# Nanobody mutations against a DUF4625 domain protein

The target is a DUF4625 domain-containing protein from Bacteroidota.

Target sequence: MKKTSFLLLAIAAFLSITSCKSCKDDLYPLELQNFDVRWFDDDNSGTQTAGDALTFGVQINSTDPDSDSQYVTEWEFTYYVNNSFGGLLRGDDHIQTNSLYFDADVAIGNLALPGPGILQQGDVVEFRLWARDNHGTELEHTHRFVIEE

Starting nanobody, numbered sequentially along the chain: QVQLVESGGGLVQTGDSLRLSCAASGRTDSIKVMGWFRQAPGKERELVAAITRSGRGTYYADFAKGRFTISRDNAKNMLYLRMSSLKPEDTAVYYCAAMLRGLITGFEDYYDYWGQGTQVTVSS

A model of the two together, with the target as the first chain:
């Protein structure tokens, strides 16, 4: 009786622990530890123009203290001009990392819309970062500027 | 390598709807962007729509907005173009295309793989 009772309690406690681990209610966010943007003024205008370039340095980390339990599986770094999707600059899928770093050098003049447009004064350019982890948690970040000349 | 095969083209009447399909096979896990292009007789090939692997980035040419819908099913390696309210000016060969690296979606030189095309003819 007493031996059987202790064994059942240990099995139940073990099953509860493993079941609770797989059924965690708390989701850990992805953290944008760094989103560094450096402006390179290729035409020496002192303004944000189509002749210029940007350098991005981006660091995304999982925040789960159990580093094997949360990892980035998919991400995209895209650009838009006046809310119209322009292209995919960087991205990956089917990966498993708890610390993601990438950089990107972008010549602004190469961000023309698909079709007949070149960037003009007043165009709104957005660089959009999206990432997703193995639990479906997402991170989004947007860097926005307006073409000045 | 990647192979793309279009289907679903045909002859339809003005106002009809049609769904194009593109089956991708081979090393499809490396595809970042897929797109539909079209080429009418005597014209240059032009981008119709494009979509990222996540489906979050979608582009439509002005003539397609409100009438066409691009979608993809990554589990089945399929790309779709649902075309509605078809007009005679939509008559063209439609091509499926795939881009392994992210670049400007409208420049056909950036697409690494192409299908053979499927004819869509819209009668008056």
């Amino acid at each position: 009786m007493k031996k059987t009772s202790f064994l059942l309690l240990a099995i139940a406690a073990f099953l509860s622990i493993t079941s609770c681990k797989s059924c965690k209610d708390d989701l850990y966010p992805l953290e944008l530890q760094n989103f560094d943007v450096r402006w390179f003024d290729d035409d020496n205008s002192g303004t944000q123009t189509a002749g210029d370039a940007l350098t991005f340095g981006v660091q995304i980390n999982s925040t789960d203290p159990d580093s094997d339990s949360q990892y980035v599986t998919e991400w995209e770094f895209t650009y838009y001009v006046n809310n119209s999707f322009g292209g995919l600059l960087r991205g990956d899928d089917h990966i498993q990392t708890n610390s993601l770093y990438f950089d990107a050098d972008v010549a602004i003049g190469n961000l023309a819309l698909p079709g007949p447009g070149i960037l003009q004064q007043g165009d709104v350019v957005e660089f959009r970062l999206w990432a997703r982890d193995n639990h479906g948690t997402e991170l989004e970040h947007t860097h926005r500027f307006v073409i000045e000349e | 390598q990647v192979q793309l095969v279009e289907s679903g083209g045909g002859l339809v009447q003005t106002g009809d709807s049609l769904r194009l399909s593109c089956a991708a096979s081979g090393r499809t896990d490396s595809i970042k962007v897929m797109g539909w292009f079209r080429q009418a007789p005597g014209k240059e090939r032009e981008l119709v729509a494009a979509i990222t692997r996540s489906g979050r980035g979608t582009y439509y040419a002005d003539f397609a907005k409100g009438r066409f819908t691009i979608s993809r099913d990554n589990a089945k390696n399929m790309l779709y173009l649902r075309m509605s309210s078809l007009k005679p000016e939509d008559t063209a060969v439609y091509y499926c295309a795939a881009m392994l690296r992210g670049l400007i979606t409208g420049f056909e030189d950036y697409y690494d793989y192409w299908g053979q095309g499927t004819q869509v003819t819209v009668s008056s």

All structures and effects described here are computational predictions, with no binding measurements behind them.

## T52S and S54N

In CDR2, Thr52 and Ser54 both hydrogen-bond to target Glu76, while packing against the target's Phe85 and Trp130, respectively. Predicted affinity decreases sharply, so the starting design remains the baseline. No reliable pose emerges. Removing a methyl group at 52 or enlarging residue 54 may upset the fit around the target's carboxylate.

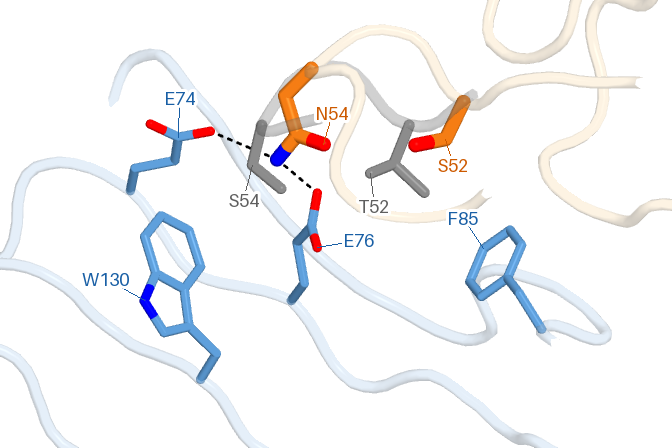
T52S and S54N near target Glu76, Phe85 and Trp130, with old side chains gray, new ones orange and target residues blue. Throughout, dashed lines are the polar contacts of just the one model drawn; the description keeps to bonds found in a majority of the models.

## G57L and L103I

Gly57 in CDR2 grazes target Tyr80 and Phe85, and Leu103 in CDR3 forms a backbone hydrogen bond with target Leu88. The pair is predicted to destabilize the complex and is discarded. The nanobody docks differently, with Leu57 on target Leu88 and Ile103 only brushing target Ala112. The original pose may lack room for one of these side chains.

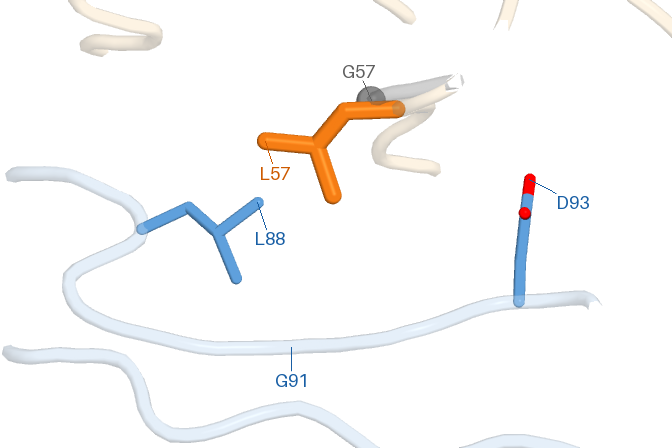
G57L with target Leu88, Gly91 and Asp93, the old binder superimposed on the new pose.

## D29N and T52I

Asp29 in CDR1 lies at the fringe of target Asp93, while Thr52 contacts target Glu76 and Phe85. Predicted affinity falls steeply, and the baseline stands. Asn29 makes no lasting contact, and Ile52 keeps only the packing on Phe85. Despite gains elsewhere, the binder's Lys32 and Val33 leave target Leu88, and Lys32 loses its salt bridge to target Asp92. Isoleucine may be too bulky here.

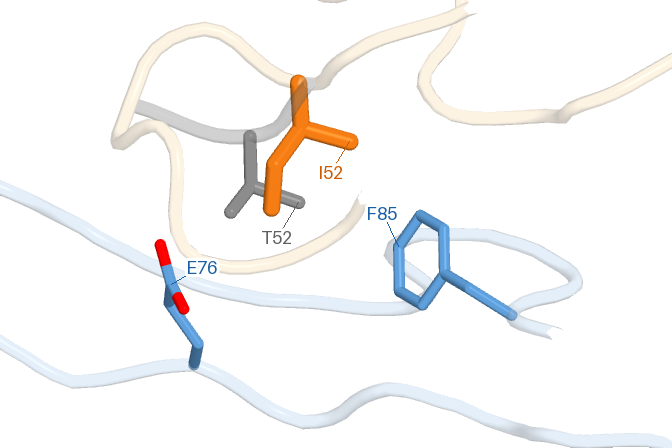
T52I beside target Glu76 and Phe85.

## G102R and I104V

Both CDR3 residues make only light contacts, Gly102 with target Leu88 and Leu89, and Ile104 with target Tyr79, Gly86, Asn110 and Ala112. The variant is dropped after a large decrease in predicted affinity. Its pose is too uncertain to interpret, although arginine could crowd a loop that runs close to the target's strand.

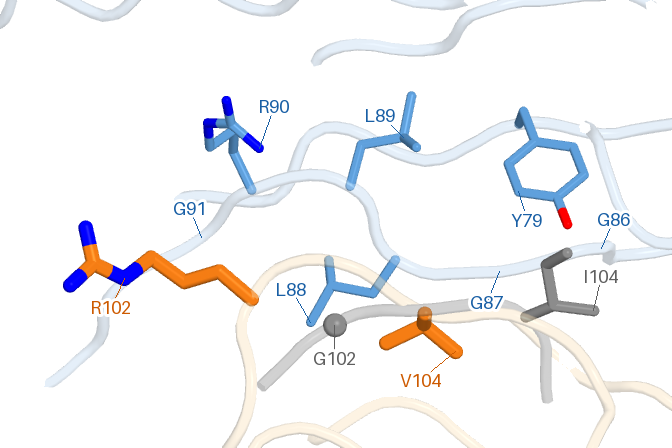
G102R and I104V with target Tyr79 and the stretch from Gly86 to Gly91.

## G57D and G106V

Gly57 sits near target Tyr80 and Phe85, and Gly106 in CDR3 skims target Pro114. These mutations are predicted to destabilize the complex strongly, and neither is kept. Asp57 hydrogen-bonds to Tyr80 but brings negative charge close to target Glu76, while Val106 gains a backbone bond to Pro114. The pose shifts, breaking the binder's Thr52 bond to Glu76 and Lys32 salt bridge to target Asp92. Charge repulsion plausibly contributes.

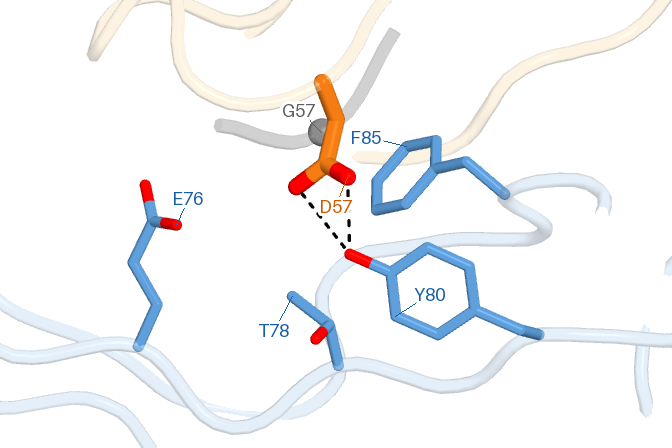
G57D among target Glu76, Thr78, Tyr80 and Phe85.

## T58A and D109E

Thr58 in CDR2 has marginal contact with target Phe85, and Asp109 in CDR3 has no persistent partner. Predicted affinity increases, and this variant becomes the baseline. Ala58 remains just as peripheral, and Glu109 also lacks a partner, so the contacts do not explain the gain.

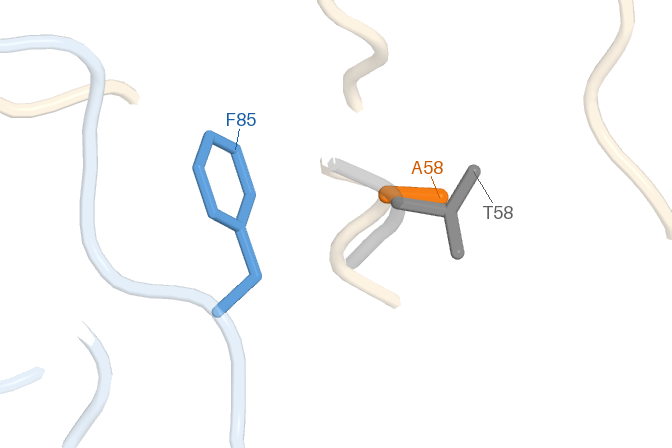
T58A next to target Phe85.

## A58L and Y59P

Ala58 borders target Phe85, and its CDR2 neighbor Tyr59 packs against target Phe85 and Pro114. A large loss of predicted affinity rules out the pair, and the model finds no dependable pose. Proline removes both an aromatic ring and a backbone NH, which could disturb the packing and the nanobody's own strand.

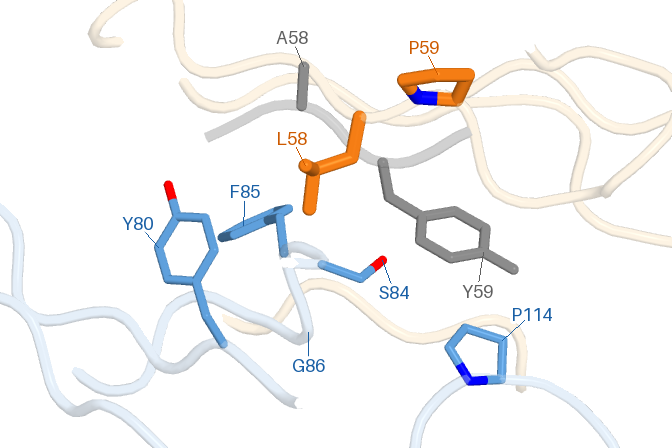
A58L and Y59P superimposed on the earlier design's pose, with target Tyr80, Phe85 and Pro114.

## V33F and R53K

Val33 in CDR1 rests on target Leu88, and Arg53 in CDR2 forms a salt bridge with target Asp93. The complex is predicted to be much less stable, leaving the baseline unchanged. Lys53 preserves the salt bridge, but Phe33 packs on target Phe85 instead. The binder's Lys32, Leu47 and Thr52 lose interactions with target Asp92, Pro114 and Glu76, respectively, suggesting that the larger ring disturbs its surroundings.

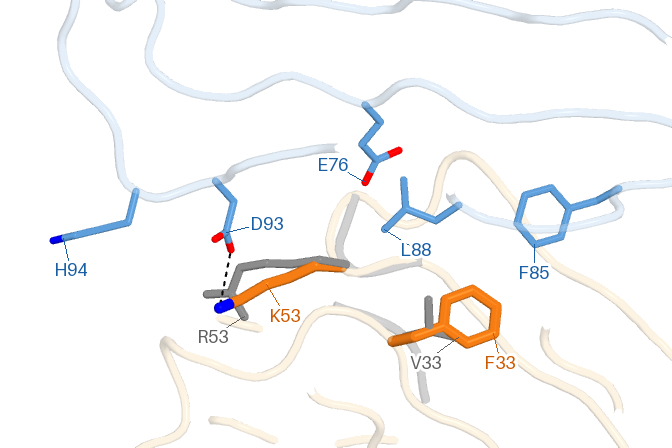
V33F and R53K with target Glu76, Phe85, Leu88, Asp93 and His94.

## D29F and T52G

Asp29 only approaches target Asp93, whereas Thr52 hydrogen-bonds to target Glu76 and packs on target Phe85. Predicted affinity drops substantially, and the variant is set aside. No credible pose is obtained. Glycine at 52 may leave a cavity and make CDR2 too flexible.

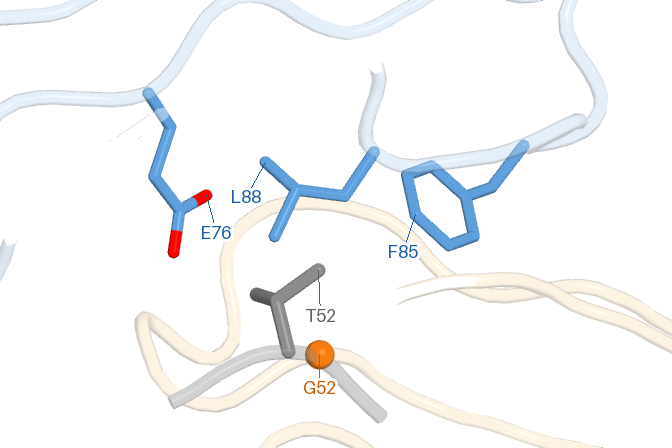
T52G with target Glu76, Phe85 and Leu88.

## R53H and G102S

Arg53 pairs with target Asp93, and Gly102 lightly touches target Leu88 and Leu89. Together the mutations are predicted to destabilize the complex severely and are not retained. His53 replaces the salt bridge with a hydrogen bond, and Ser102 packs on Leu88. The binder's Lys32 loses target Asp92, and its Thr105 detaches from target Phe85 and Gly86. Reduced positive charge or a displaced CDR3 could be responsible.

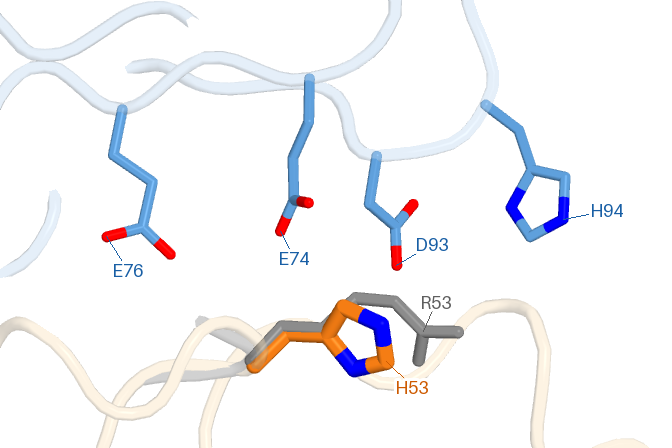
R53H near target Glu74, Glu76, Asp93 and His94.

## D29F and L103G

Asp29 lies at the edge of target Asp93, and Leu103 bonds through its backbone to target Leu88. Predicted affinity increases greatly, making this the new baseline. Phe29 packs on target His94, and Gly103 keeps the backbone bond, which needs no leucine side chain. Removing a carboxylate near an acidic patch may help, as may a more pliable CDR3. The result also points to T52G as the likelier liability in the earlier D29F variant.

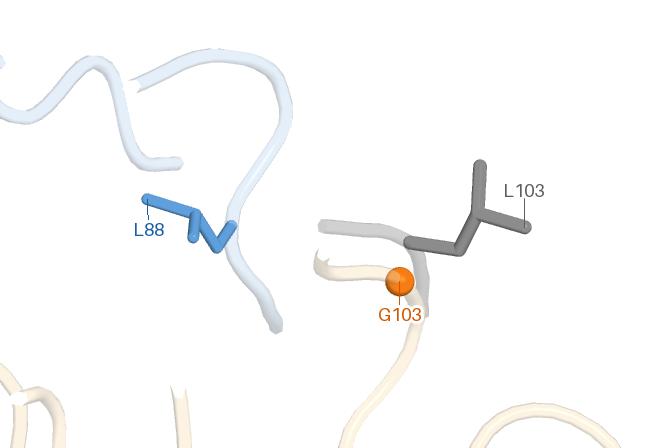
L103G beside target Leu88.

## S54G and Y59W

Ser54 hydrogen-bonds to target Glu76 and packs on target Trp130, while Tyr59 lies against target Phe85 and Pro114. This combination brings a steep decrease in predicted affinity and is abandoned. Trp59 retains both partners, but Gly54 has no stable contact. The lost hold on Glu76 is the more visible explanation, though the larger ring may also carry a cost.

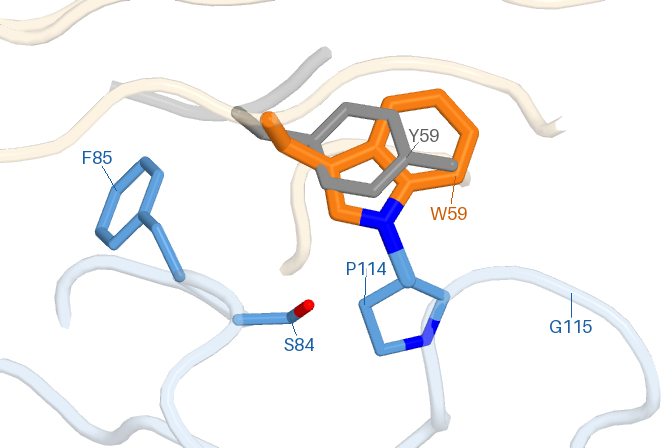
Y59W with target Ser84, Phe85, Pro114 and Gly115.

## Y59F and G103L

Tyr59 packs on target Phe85 and Pro114, and Gly103 makes the backbone bond to target Leu88. The variant is predicted to be strongly destabilizing, so the baseline is retained. Both sets of contacts survive and offer no explanation. Restoring leucine may undo a benefit of glycine at 103, but the missing tyrosine hydroxyl cannot be excluded as a cause.

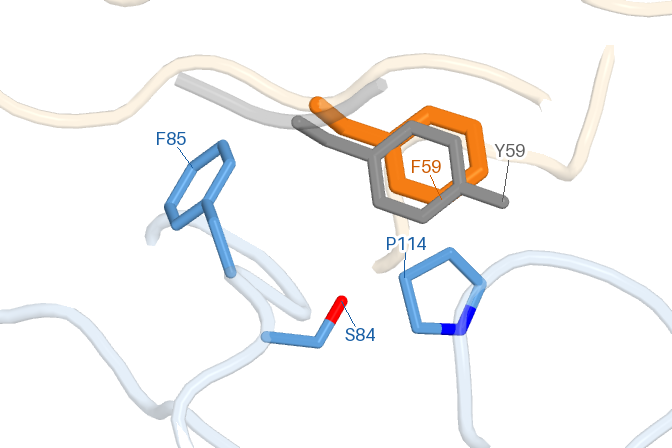
Y59F against target Ser84, Phe85 and Pro114.

## S54Y and G106V

Ser54 engages target Glu76 and Trp130, while Gly106 just reaches target Pro114. Predicted affinity is essentially unchanged, and the baseline is not replaced. Tyr54 keeps the backbone bond to Glu76 and packs across target Glu74, Glu76, Asp93 and Trp130, while Val106 stays peripheral. The added packing may be offset by losses, including a salt bridge from the binder's Arg56 to target Glu138. G106V appears tolerable here, which casts suspicion on G57D in their earlier pairing.

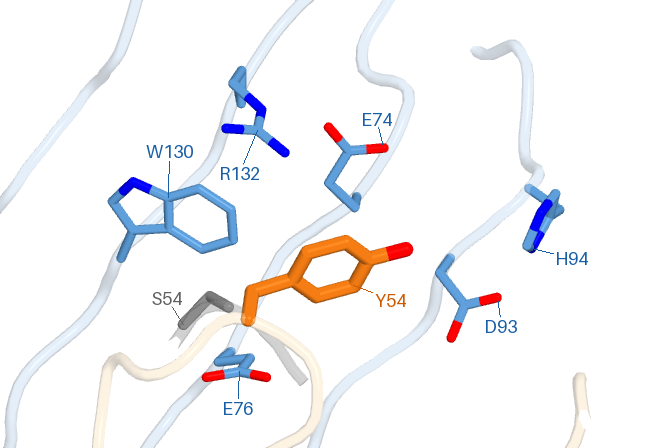
S54Y among target Glu74, Glu76, Asp93, His94, Trp130 and Arg132.

## G57L and G102A

Gly57 skirts target Tyr80 and Phe85, and Gly102 skirts target Leu88. Predicted affinity decreases markedly, and neither mutation is carried forward. The pose cannot be assigned with confidence. Every variant replacing either glycine has fared worse, suggesting a need for little bulk or for glycine's backbone freedom, although neither position is tested alone.

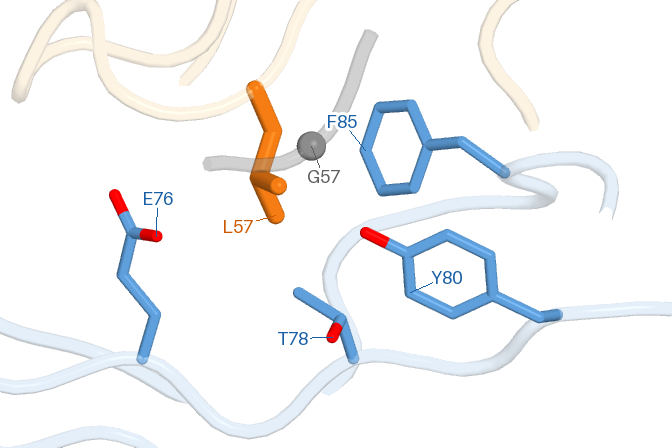
G57L near target Glu76, Thr78, Tyr80 and Phe85.

## T52V and T105V

Thr52 hydrogen-bonds to target Glu76, Thr105 in CDR3 hydrogen-bonds to the backbone of target Gly86, and both pack on target Phe85. The double mutation is predicted to stabilize the complex and becomes the baseline. Both hydroxyl bonds disappear, but Val52 packs on target Glu76, Phe85 and Leu88, and Val105 keeps the backbone-to-backbone bond with Gly86. The binder's Ile104 also gains packing on target Asn110. Valine preserves threonine's size and branching, unlike the earlier replacements at 52, and probably suits this hydrophobic surface better.

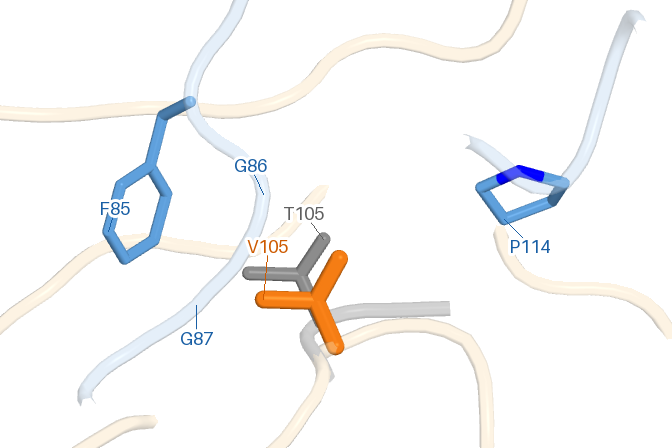
T105V with target Phe85, Gly86, Gly87 and Pro114.

## K32E and S54G

Lys32 in CDR1 packs on target Leu88 and forms salt bridges with target Asp92 and Asp93, while Ser54 holds target Glu76 and Trp130. A pronounced fall in predicted affinity leaves the baseline in place. Glu32 puts negative charge near Glu76 and Asp93, Gly54 loses its hydrogen bonds, and the binder's Val52 no longer packs on Glu76 or Leu88. Repulsion and weaker CDR2 anchoring probably both contribute.

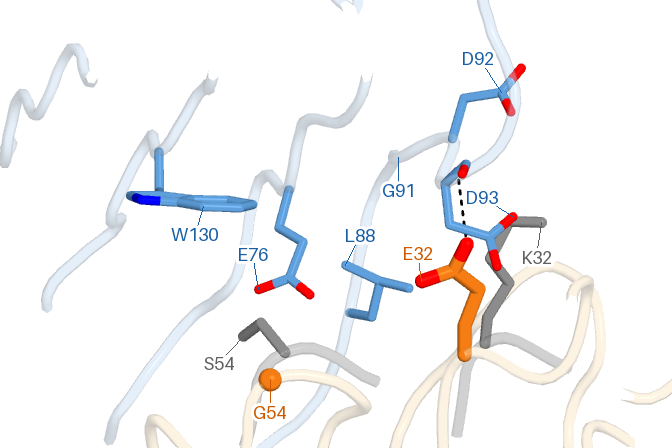
K32E and S54G with target Glu76, Leu88, Gly91, Asp92, Asp93 and Trp130.

## The final design and the target's preferences

The best design carries D29F, T52V, T58A, L103G, T105V and D109E. Its predicted affinity is far higher than that of the starting nanobody, and its interface is modelled with confidence.

Final sequence: QVQLVESGGGLVQTGDSLRLSCAASGRTFSIKVMGWFRQAPGKERELVAAIVRSGRGAYYADFAKGRFTISRDNAKNMLYLRMSSLKPEDTAVYYCAAMLRGGIVGFEEYYDYWGQGTQVTVSS

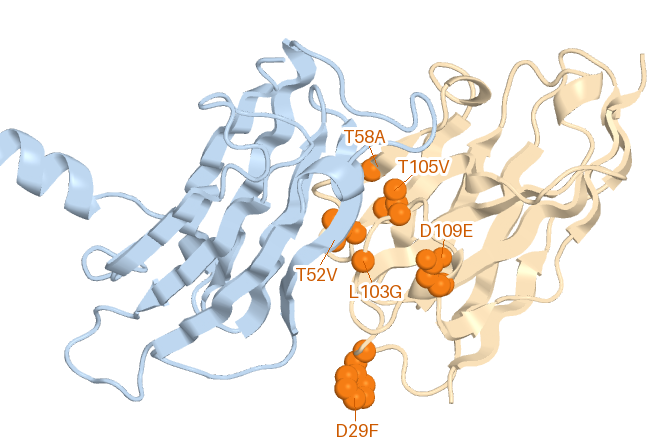
The final complex, with the target pale blue, the binder pale orange and side chains that differ from the start as orange spheres.

The predictions favor compact hydrophobic side chains against the target's Phe85 and Leu88, supplied by the binder's Val33, Val52 and Val105. Tyr59 extends this packing to target Leu113 and Pro114, and Ile104 covers target Tyr79 and Asn110. Along the same target strand, CDR3 makes backbone bonds from Gly103 to Leu88 and from Val105 to Gly86.

The target's acidic residues favor positive charges and hydrogen-bond donors. The binder's Lys32 pairs with Asp92 and Asp93, Arg53 with Asp93, and Arg56 with Glu140. Binder position 54 bonds to target Glu76 and packs on target Trp130, a role that serine or tyrosine can fill. Phenylalanine at binder position 29 accompanies the largest gain, although its packing on target His94 is not among the main contacts of the final model.

The predictions argue against acidic residues at binder positions 32 and 57, against replacing Gly57, Gly102 or Tyr59, and against a bulky ring at 33. They also disfavor glycine at 54 and side chains smaller or larger than threonine and valine at 52. Because every variant changes two residues, these preferences remain inferences from paired mutations.